Client: The target is a zinc-dependent metalloprotease family protein from Microbacterium: MPELTINRILVGAERFTAADRQNTADAIGVMRQIFLGIGLHLRIELFRMSVAEAGRFVHITGFADVVALTHRVQAGPVGTIDMFVVRTMSGTGVGWSPIGGPCDKSTKGATGVAVSLIGANAAFRGNTFAHEVGHYLGLSHASCSDPALTTNFIRGGGCSSEANVGISPAQASAMLAHCSIRP

The starting minibinder is: MSRKIERTLRSRSGSFTARVTLYMRGDTVRSATVSVERPSGGSWFAFGFDESMDRDAALRDVQALLDELEELA

Here is the predicted structure of the unmutated complex.
């Protein structure tokens, strides 16, 4: 069965309350269900950064912060995706990822995804997590105006929704071909 | 009705280039695609963002990204 390893990194772990940690776990659970819909199984490895290690990155204020963070910090081996979880974020919406992220993290500068705990519930947060991983695995946004994609998991541009859980066959094929996927 | 704006931005020294496409609704960016080029030329990475923001704020954020890449190099 295809498998993806995600290194979940709490950025500024001392600031995460028990509720924040539960919200993170619940969002990961939703992301698992979204990807299970295409037969993709997730292995989650747990990492943390102290507030001292994270410094300014405890709150992401733009795309430059995400690039600098992924340049500074790498977890896990080649072929695993670093997912940086922050409590709050601005300047990039609720998450950020390169489109088609590298498996070889030595390229620096765009070697991970950032996600936040912004959102009213686990479904919204889990969509955010899955959405950004989908970008890393090579997907662009699904158009908000495409009637075939009205609940697609990677809709953006103001049409984000907790109901966005669908993955098309073409999207699934593209994601599963990514070099981070283990057969 | 959306309209499209295209811009090319360069880091302070000119070493890094971003090609930015903004899909606008009124004065608000509804979505964007950014393609970043290496100093040696050619595409390095791309990304999109989907948070509504004003055009100038979006372009400032991309400029800050380019300047950060220059600092990291």
């Amino acid at each position: 069965m295809p498998e993806l390893t995600i290194n979940r990194i709490l950025v500024g772990a001392e600031r995460f309350t028990a509720a924040d940690r539960q919200n993170t776990a619940d969002a990961i659970g939703v992301m698992r269900q979204i990807f299970l819909g295409i037969g993709l199984h997730l292995r989650i490895e747990l990492f943390r950064m102290s507030v001292a290690e994270a410094g300014r990155f405890v709150h992401i204020t733009g795309f430059a912060d995400v690039v600098a963070l992924t340049h500074r910090v790498q977890a896990g081996p080649v072929g695993t995706i670093d997912m940086f979880v922050v409590r709050t974020m601005s300047g990039t919406g609720v998450g950020w990822s390169p489109i088609g992220g590298p498996c070889d993290k030595s390229t620096k500068g765009a070697t991970g995804v950032a996600v936040s705990l912004i959102g009213a519930n686990a479904a919204f947060r889990g969509n955010t997590f899955a959405h950004e991983v989908g970008h890393y695995l090579g997907l662009s946004h699904a158009s908000c105006s495409d009637p075939a994609l009205t609940t697609n998991f990677i809709r953006g541009g103001g049409c984000s929704s907790e109901a966005n859980v669908g993955i098309s066959p073409a999207q699934a094929s593209a994601m599963l071909a990514h070099c981070s996927i283990r057969p | 009705m959306s309209r499209k704006i295209e811009r090319t931005l360069r880091s302070r020294s000119g070493s890094f280039t971003a090609r930015v496409t903004l899909y606008m609704r009124g004065d608000t960016v509804r979505s964007a695609t950014v393609s970043v080029e290496r100093p040696s030329g050619g595409s390095w990475f791309a990304f999109g963002f989907d948070e509504s923001m004003d055009r100038d704020a979006a372009l400032r954020d991309v400029q800050a990204l380019l300047d950060e890449l220059e600092e990291l190099a």

Consultant: All structures and changes in binding here are predicted, not measured.

Client: Does changing the binder's arginine 30 to phenylalanine and leucine 72 to glutamine weaken predicted binding?

Consultant: The starting binder has no reliable placement on the target, so none of its residues has known contacts. Yes, predicted binding weakens, and the placement remains uncertain.

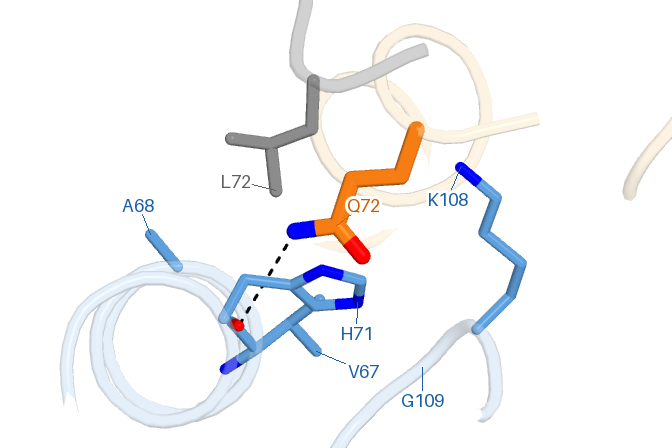
Leucine 72 to glutamine near the target's Val67 and His71, with the old side chain gray, the new orange and target residues blue. Here and below, any dashes link polar atoms that lie close in one sampled model; the text follows the consensus of the predictions, so the two can differ.

Client: Could phenylalanine 47 to tyrosine, in the fourth strand, with leucine 65 to arginine, in the helix, cost the binder some grip?

Consultant: Yes, the predicted grip loosens, with no dependable contacts to explain why.

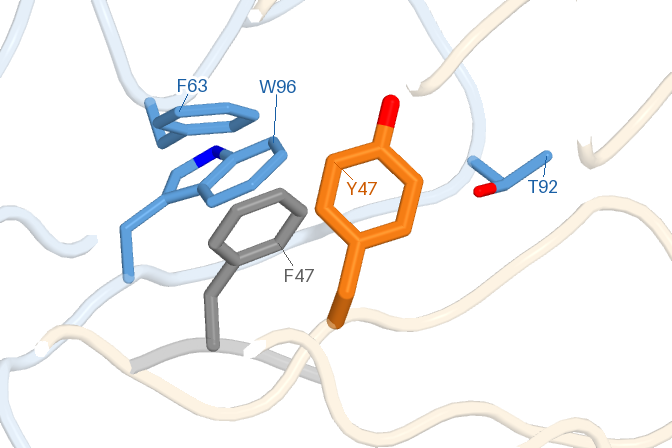
Phenylalanine 47 to tyrosine near the target's Phe63 and Trp96, with the old binder overlaid on the new pose.

Client: Hypothetically, would phenylalanine 45 to tyrosine and alanine 64 to valine make binding worse or better?

Consultant: Worse, by prediction. Both add a little bulk, and the binder stays unsettled.

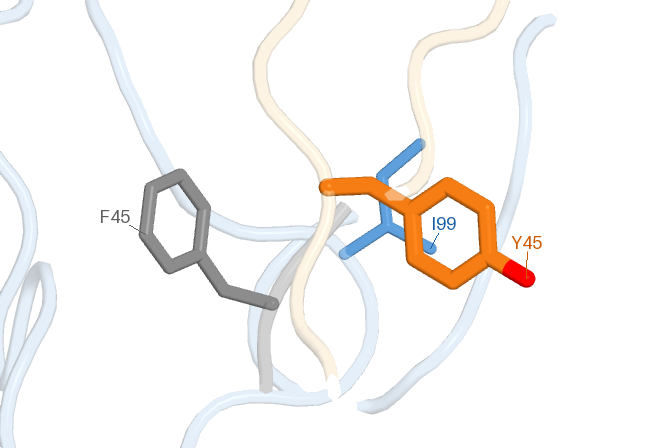
Phenylalanine 45 to tyrosine near the target's Ile99, with the old binder overlaid.

Client: Do alanine 46 to methionine and phenylalanine 49 to glutamine, both in the fourth strand, weaken binding?

Consultant: Yes, they are predicted to. Again no trustworthy interface emerges.

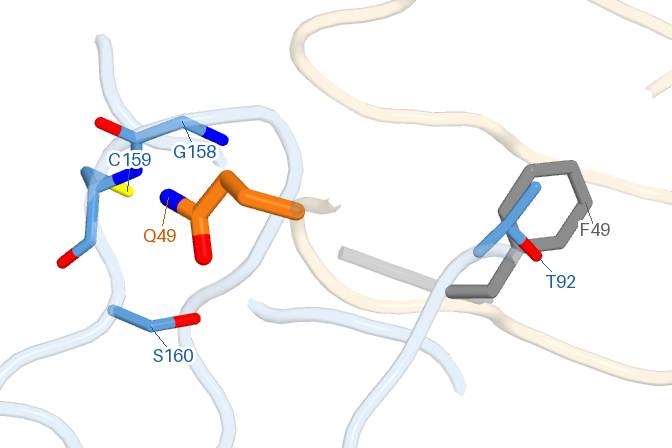
Phenylalanine 49 to glutamine near the target's Thr92 and Cys159, with the old binder overlaid.

Client: Could phenylalanine 47 to lysine, with glutamate 51 to leucine in the following loop, cost some grip?

Consultant: Yes, the modelled grip loosens. Where the binder sits remains unclear.

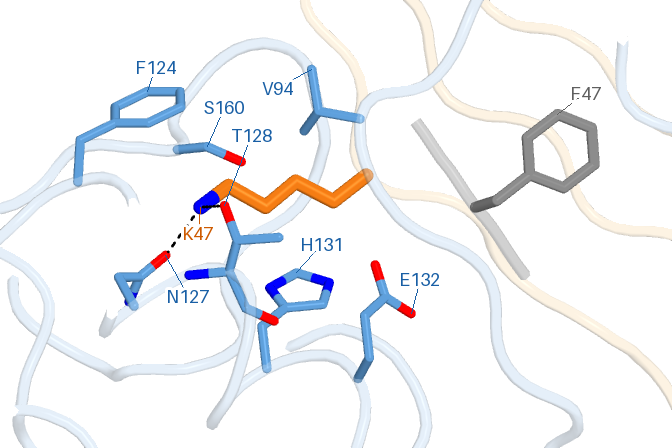
Phenylalanine 47 to lysine near the target's His131 and Glu132, with the old binder overlaid.

Client: Would phenylalanine 45 to valine, glycine 48 to serine, leucine 69 to glutamine and leucine 72 to phenylalanine make binding worse or better?

Consultant: Worse, as computed, and the placement is too doubtful to suggest a cause.

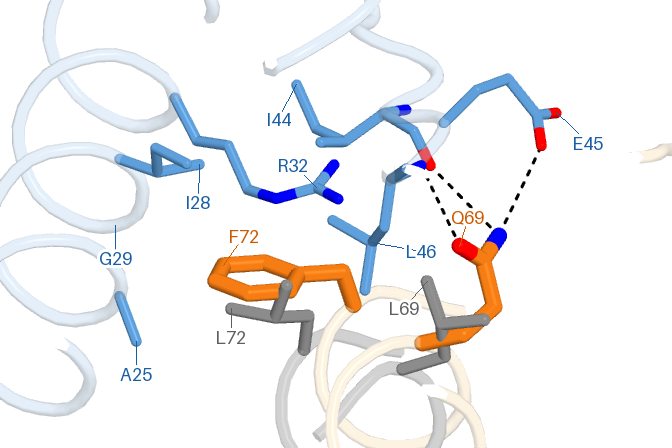
Leucine 72 to phenylalanine and leucine 69 to glutamine near the target's Ile28 and Arg32, with the old binder overlaid.

Client: Do arginine 30 to threonine, aspartate 50 to isoleucine, aspartate 61 to arginine and leucine 65 to phenylalanine weaken binding?

Consultant: Yes, predicted binding weakens, without a credible pose. The starting binder remains the best design so far.

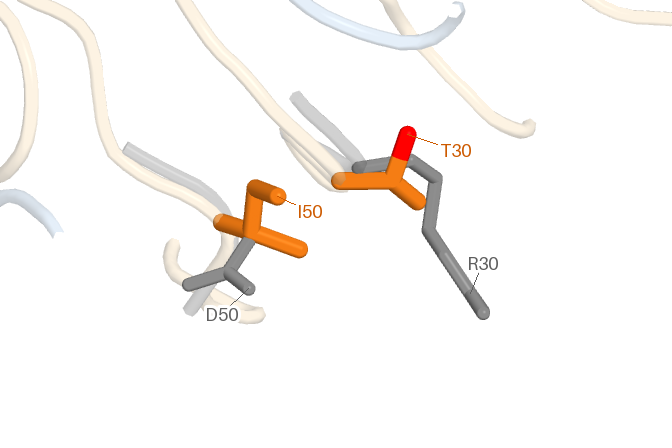
Aspartate 50 to isoleucine and arginine 30 to threonine, with the old binder overlaid and no target residue close enough to draw.

Client: Could alanine 46 to glutamate, phenylalanine 49 to methionine, glutamate 51 to methionine and glutamate 68 to lysine cost some grip?

Consultant: No, the predicted grip tightens greatly, and a well-defined pose appears. The binder's Glu46 pairs backbone to backbone with the target's Ile99. Met49 rests against the target's Phe63 and Trp96, and Met51 against that same Phe63. Lys68 lies along the target's Ala64 and Val67, despite the like charge of its nearby Arg56.

Flexible, oily methionines plausibly suit this aromatic patch, though no single change can take the credit. All four carry forward.

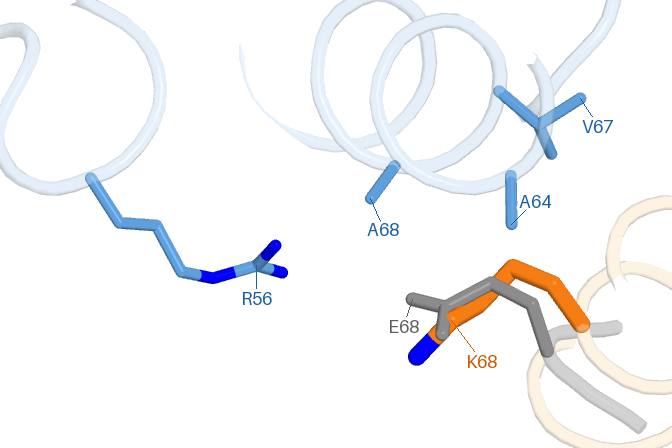
Glutamate 68 to lysine beside the target's Arg56, Ala64 and Val67.

Client: In the best design so far, Met24 grazes the target's Gly157, while Asp61 touches its Gly62 and Phe63 and hydrogen-bonds to the latter's backbone. Would methionine 24 to glutamine and aspartate 61 to methionine make binding worse or better?

Consultant: Much worse, by prediction, and the defined pose is lost. Methionine cannot replace aspartate's hydrogen bond near the start of a target helix, which may be the reason.

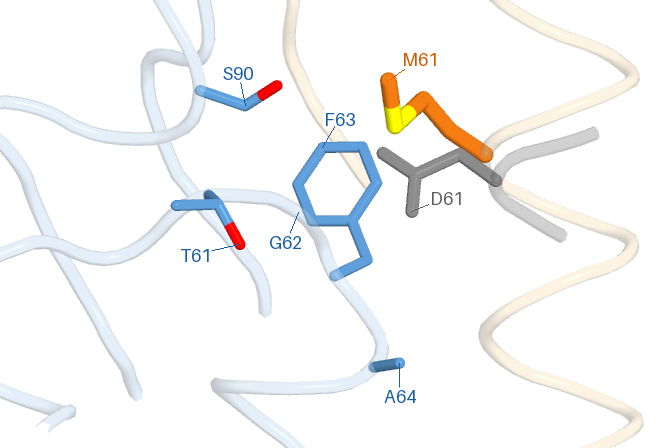
Aspartate 61 to methionine near the target's Gly62, Phe63 and Ala64.

Client: The binder's Thr33 brushes the target's Ile99 and His141, and Leu65 leans on its Phe63 and Val67. Do threonine 33 to leucine and leucine 65 to arginine weaken binding?

Consultant: Yes, predicted binding falls sharply and the placement becomes unreliable. A charge in that hydrophobic patch is probably costly, though Leu33 may contribute.

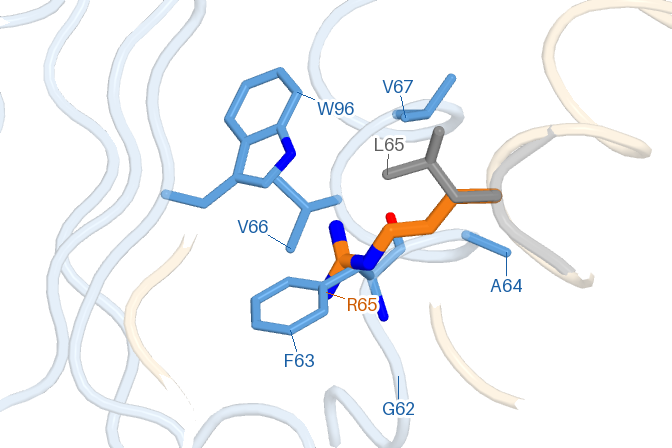
Leucine 65 to arginine near the target's Phe63, Val67 and Trp96, with the variant overlaid on the earlier pose.

Client: The binder's Arg25 touches the target's Gly158, and Ser52 has a backbone hydrogen bond to its Thr92. Could arginine 25 to glutamine and serine 52 to proline cost some grip?

Consultant: Yes, the modelled grip loosens greatly. The binder shifts, neither new residue keeps a steady contact, and its Arg30 and Ser31 lose their hold around the target's Gly157. Proline restricts the backbone and lacks an amide hydrogen, which could contribute.

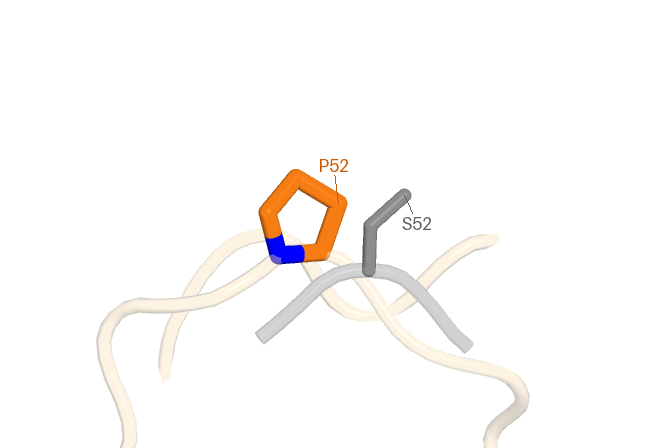
Serine 52 to proline, with the old binder overlaid and no target residue close enough to draw.

Client: The binder's Phe45 meets the target's Thr107 and Ala110, while Met53 skims its Phe63, Ser90 and Thr92. Would phenylalanine 45 to arginine and methionine 53 to leucine make binding worse or better?

Consultant: Better, by prediction. Arg45 still touches the target's Ala110 and hydrogen-bonds to the backbone of its Lys108, while Leu53 settles against its Gly91. A long polar side chain may suit that loop's available backbone, but either change could be responsible. Both are kept.

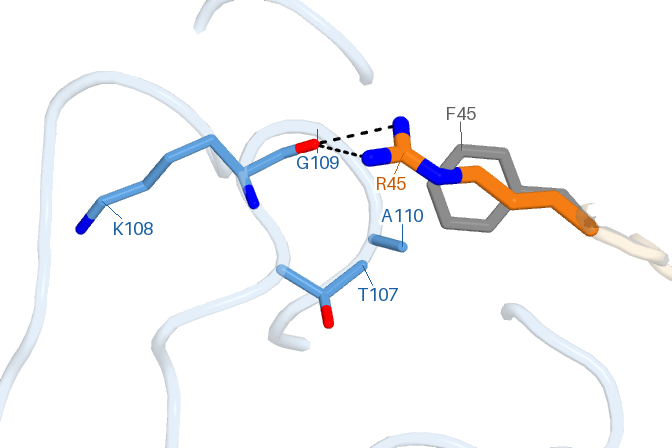
Phenylalanine 45 to arginine beside the target's Thr107, Lys108 and Ala110.

Client: The binder's Met24 still grazes the target's Gly157, and Leu65 now touches its Phe63, Val67 and Trp96. Do methionine 24 to asparagine and leucine 65 to phenylalanine weaken binding?

Consultant: No, they strengthen predicted binding, and both carry forward. Asn24 only brushes the target's Gly158, while Phe65 keeps leucine's partners. The binder's Thr33 gains a hydrogen bond to the target's His141, Asp50 meets its Gly95, and Leu72 replaces Leu69 against its Val67.

The larger ring may fill the aromatic patch better. It did not rescue the earlier, unsettled design that carried it, so context seems to matter.

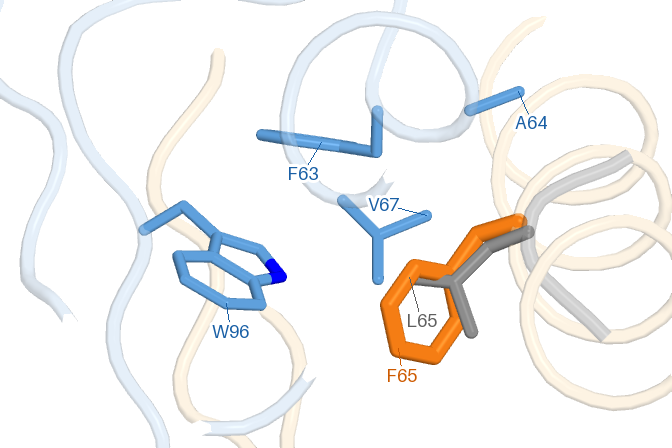
Leucine 65 to phenylalanine beside the target's Phe63, Val67 and Trp96.

Client: Now the binder's Arg25 hydrogen-bonds to the target's Gly158 backbone, Arg45 touches its Ala110, Gly48 pairs with its Ser97, and Ser52 skims its Thr92 and Gly93. Could arginine 25 to histidine, arginine 45 to leucine, glycine 48 to glutamate and serine 52 to glutamine cost some grip?

Consultant: Yes, the predicted grip loosens greatly. His25 keeps arginine's contacts, Leu45 adds the target's Thr107, and Gln52 grazes its Thr92. Glu48 keeps the backbone pairing but reaches the target's Ile99, His135 and His141, hydrogen-bonding to the last. The binder's Ser31 and Thr33 lose that histidine, suggesting glutamate crowds them out.

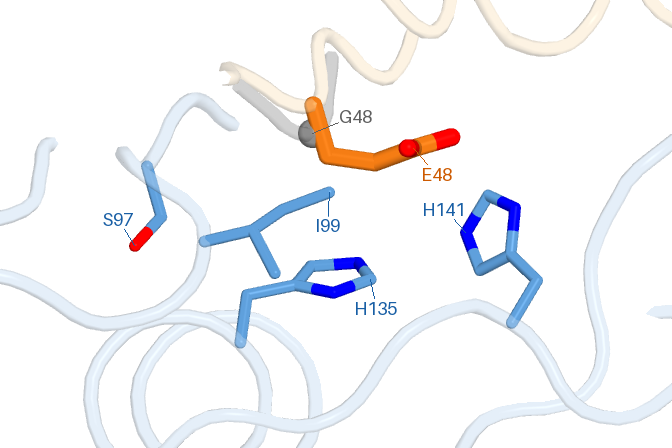
Glycine 48 to glutamate among the target's Ser97, Ile99, His135 and His141.

Client: The binder's Gly48 pairs with the target's Ser97, and Phe65 touches its Phe63, Val67 and Trp96. Would glycine 48 to glutamate with phenylalanine 65 to leucine make binding worse or better?

Consultant: Much worse, as computed. Glu48 makes the same contacts, and the binder's Ser31 and Thr33 again lose the target's His141. Leu65 misses the target's Trp96, and Asp50 leaves its Gly95, though Leu69 regains its Val67. The repetition points toward glutamate, but it is never tried alone.

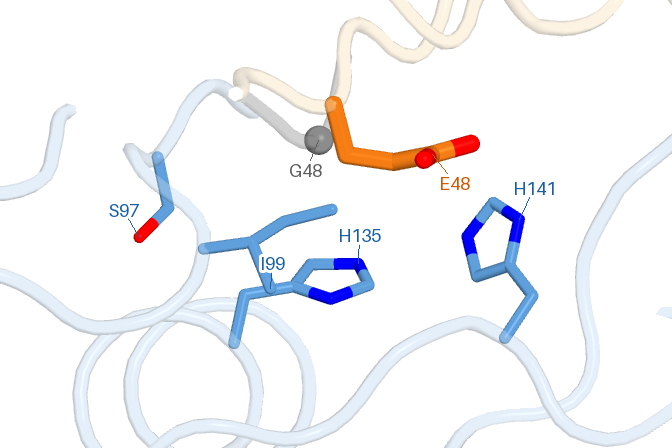
Glycine 48 to glutamate beside the target's Ser97, His135 and His141.

Client: The binder's Ser2 has no lasting contact, and Arg30 lies against the target's Gly157 and Gly158. Do serine 2 to histidine and arginine 30 to glutamine weaken binding?

Consultant: No, predicted binding looks essentially unaffected, and neither is kept. Gln30 touches the same glycines, so charge seems dispensable there. His2 reaches the target's Cys144, Gly158 and Cys159 without evident benefit.

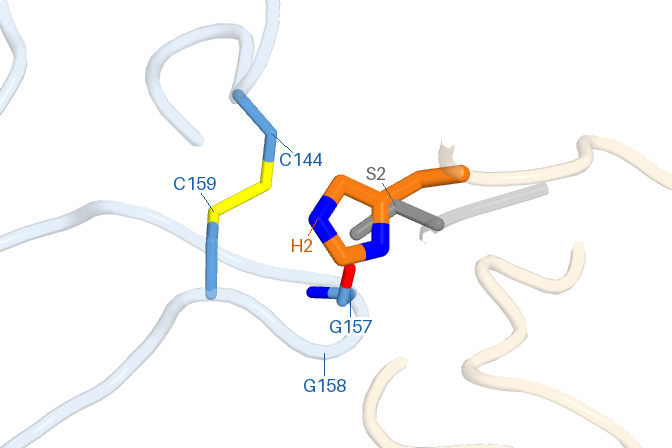
Serine 2 to histidine near the target's Cys144, Gly158 and Cys159.

Client: The binder's Arg25 bonds to the target's Gly158, Arg45 touches its Ala110, Leu69 skims its Val67 and Gly109, and Leu72 covers its Val67 and His71. Could arginine 25 to glutamate, arginine 45 to glutamine, leucine 69 to phenylalanine and leucine 72 to glycine cost some grip?

Consultant: Yes, the predicted grip loosens. Gln45 hydrogen-bonds to the target's Ile99 backbone and Phe69 meets its Gly109. But Glu25 loses arginine's hydrogen bond, and Gly72 gives up leucine's packing and may destabilize the helix. Those losses probably outweigh the gains.

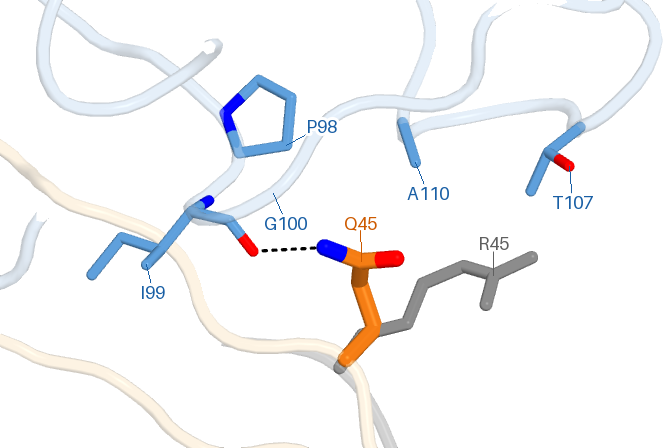
Arginine 45 to glutamine near the target's Ile99, Thr107 and Ala110.

Client: Which design is best overall?

Consultant: The one with Asn24, Arg45, Glu46, Met49, Met51, Leu53, Phe65 and Lys68, predicted to bind far better than the start: MSRKIERTLRSRSGSFTARVTLYNRGDTVRSATVSVERPSGGSWREFGMDMSLDRDAALRDVQAFLDKLEELA

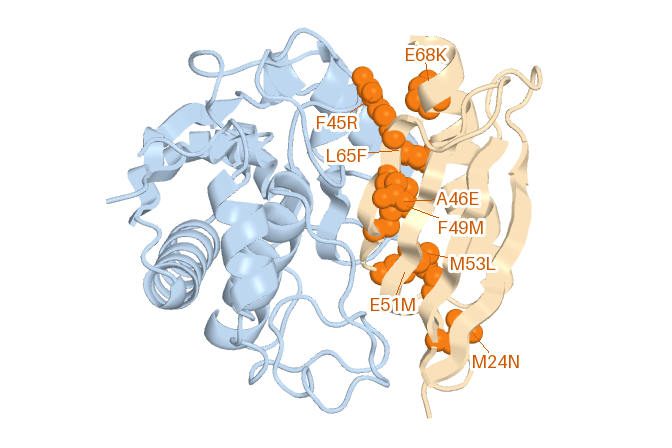
The final complex, with the target pale blue, the binder pale orange and side chains differing from the start as orange spheres.

Client: What does this target want from a binder?

Consultant: The predictions favor a strand whose backbone, at binder positions 46, 48 and 50, pairs with the target's Ile99, Ser97, Gly95 and Val94. They favor hydrophobic side chains at 47, 49, 51, 65 and 72, covering the target's Phe63, Val67 and Trp96, with leucine at 53 and arginine at 45 on the flanking loops.

Polar anchors complete the modelled interface: Asp61 to the target's Phe63 backbone, Arg25 and Ser31 to its Gly158 and Gly157, Thr33 to its His141, and Asp50 to its His131 and His141.

They disfavor glutamate in place of glycine at 48, proline at 52, arginine at 65, and stripping the side chain from 72. Because changes always came in groups, each preference remains an inference.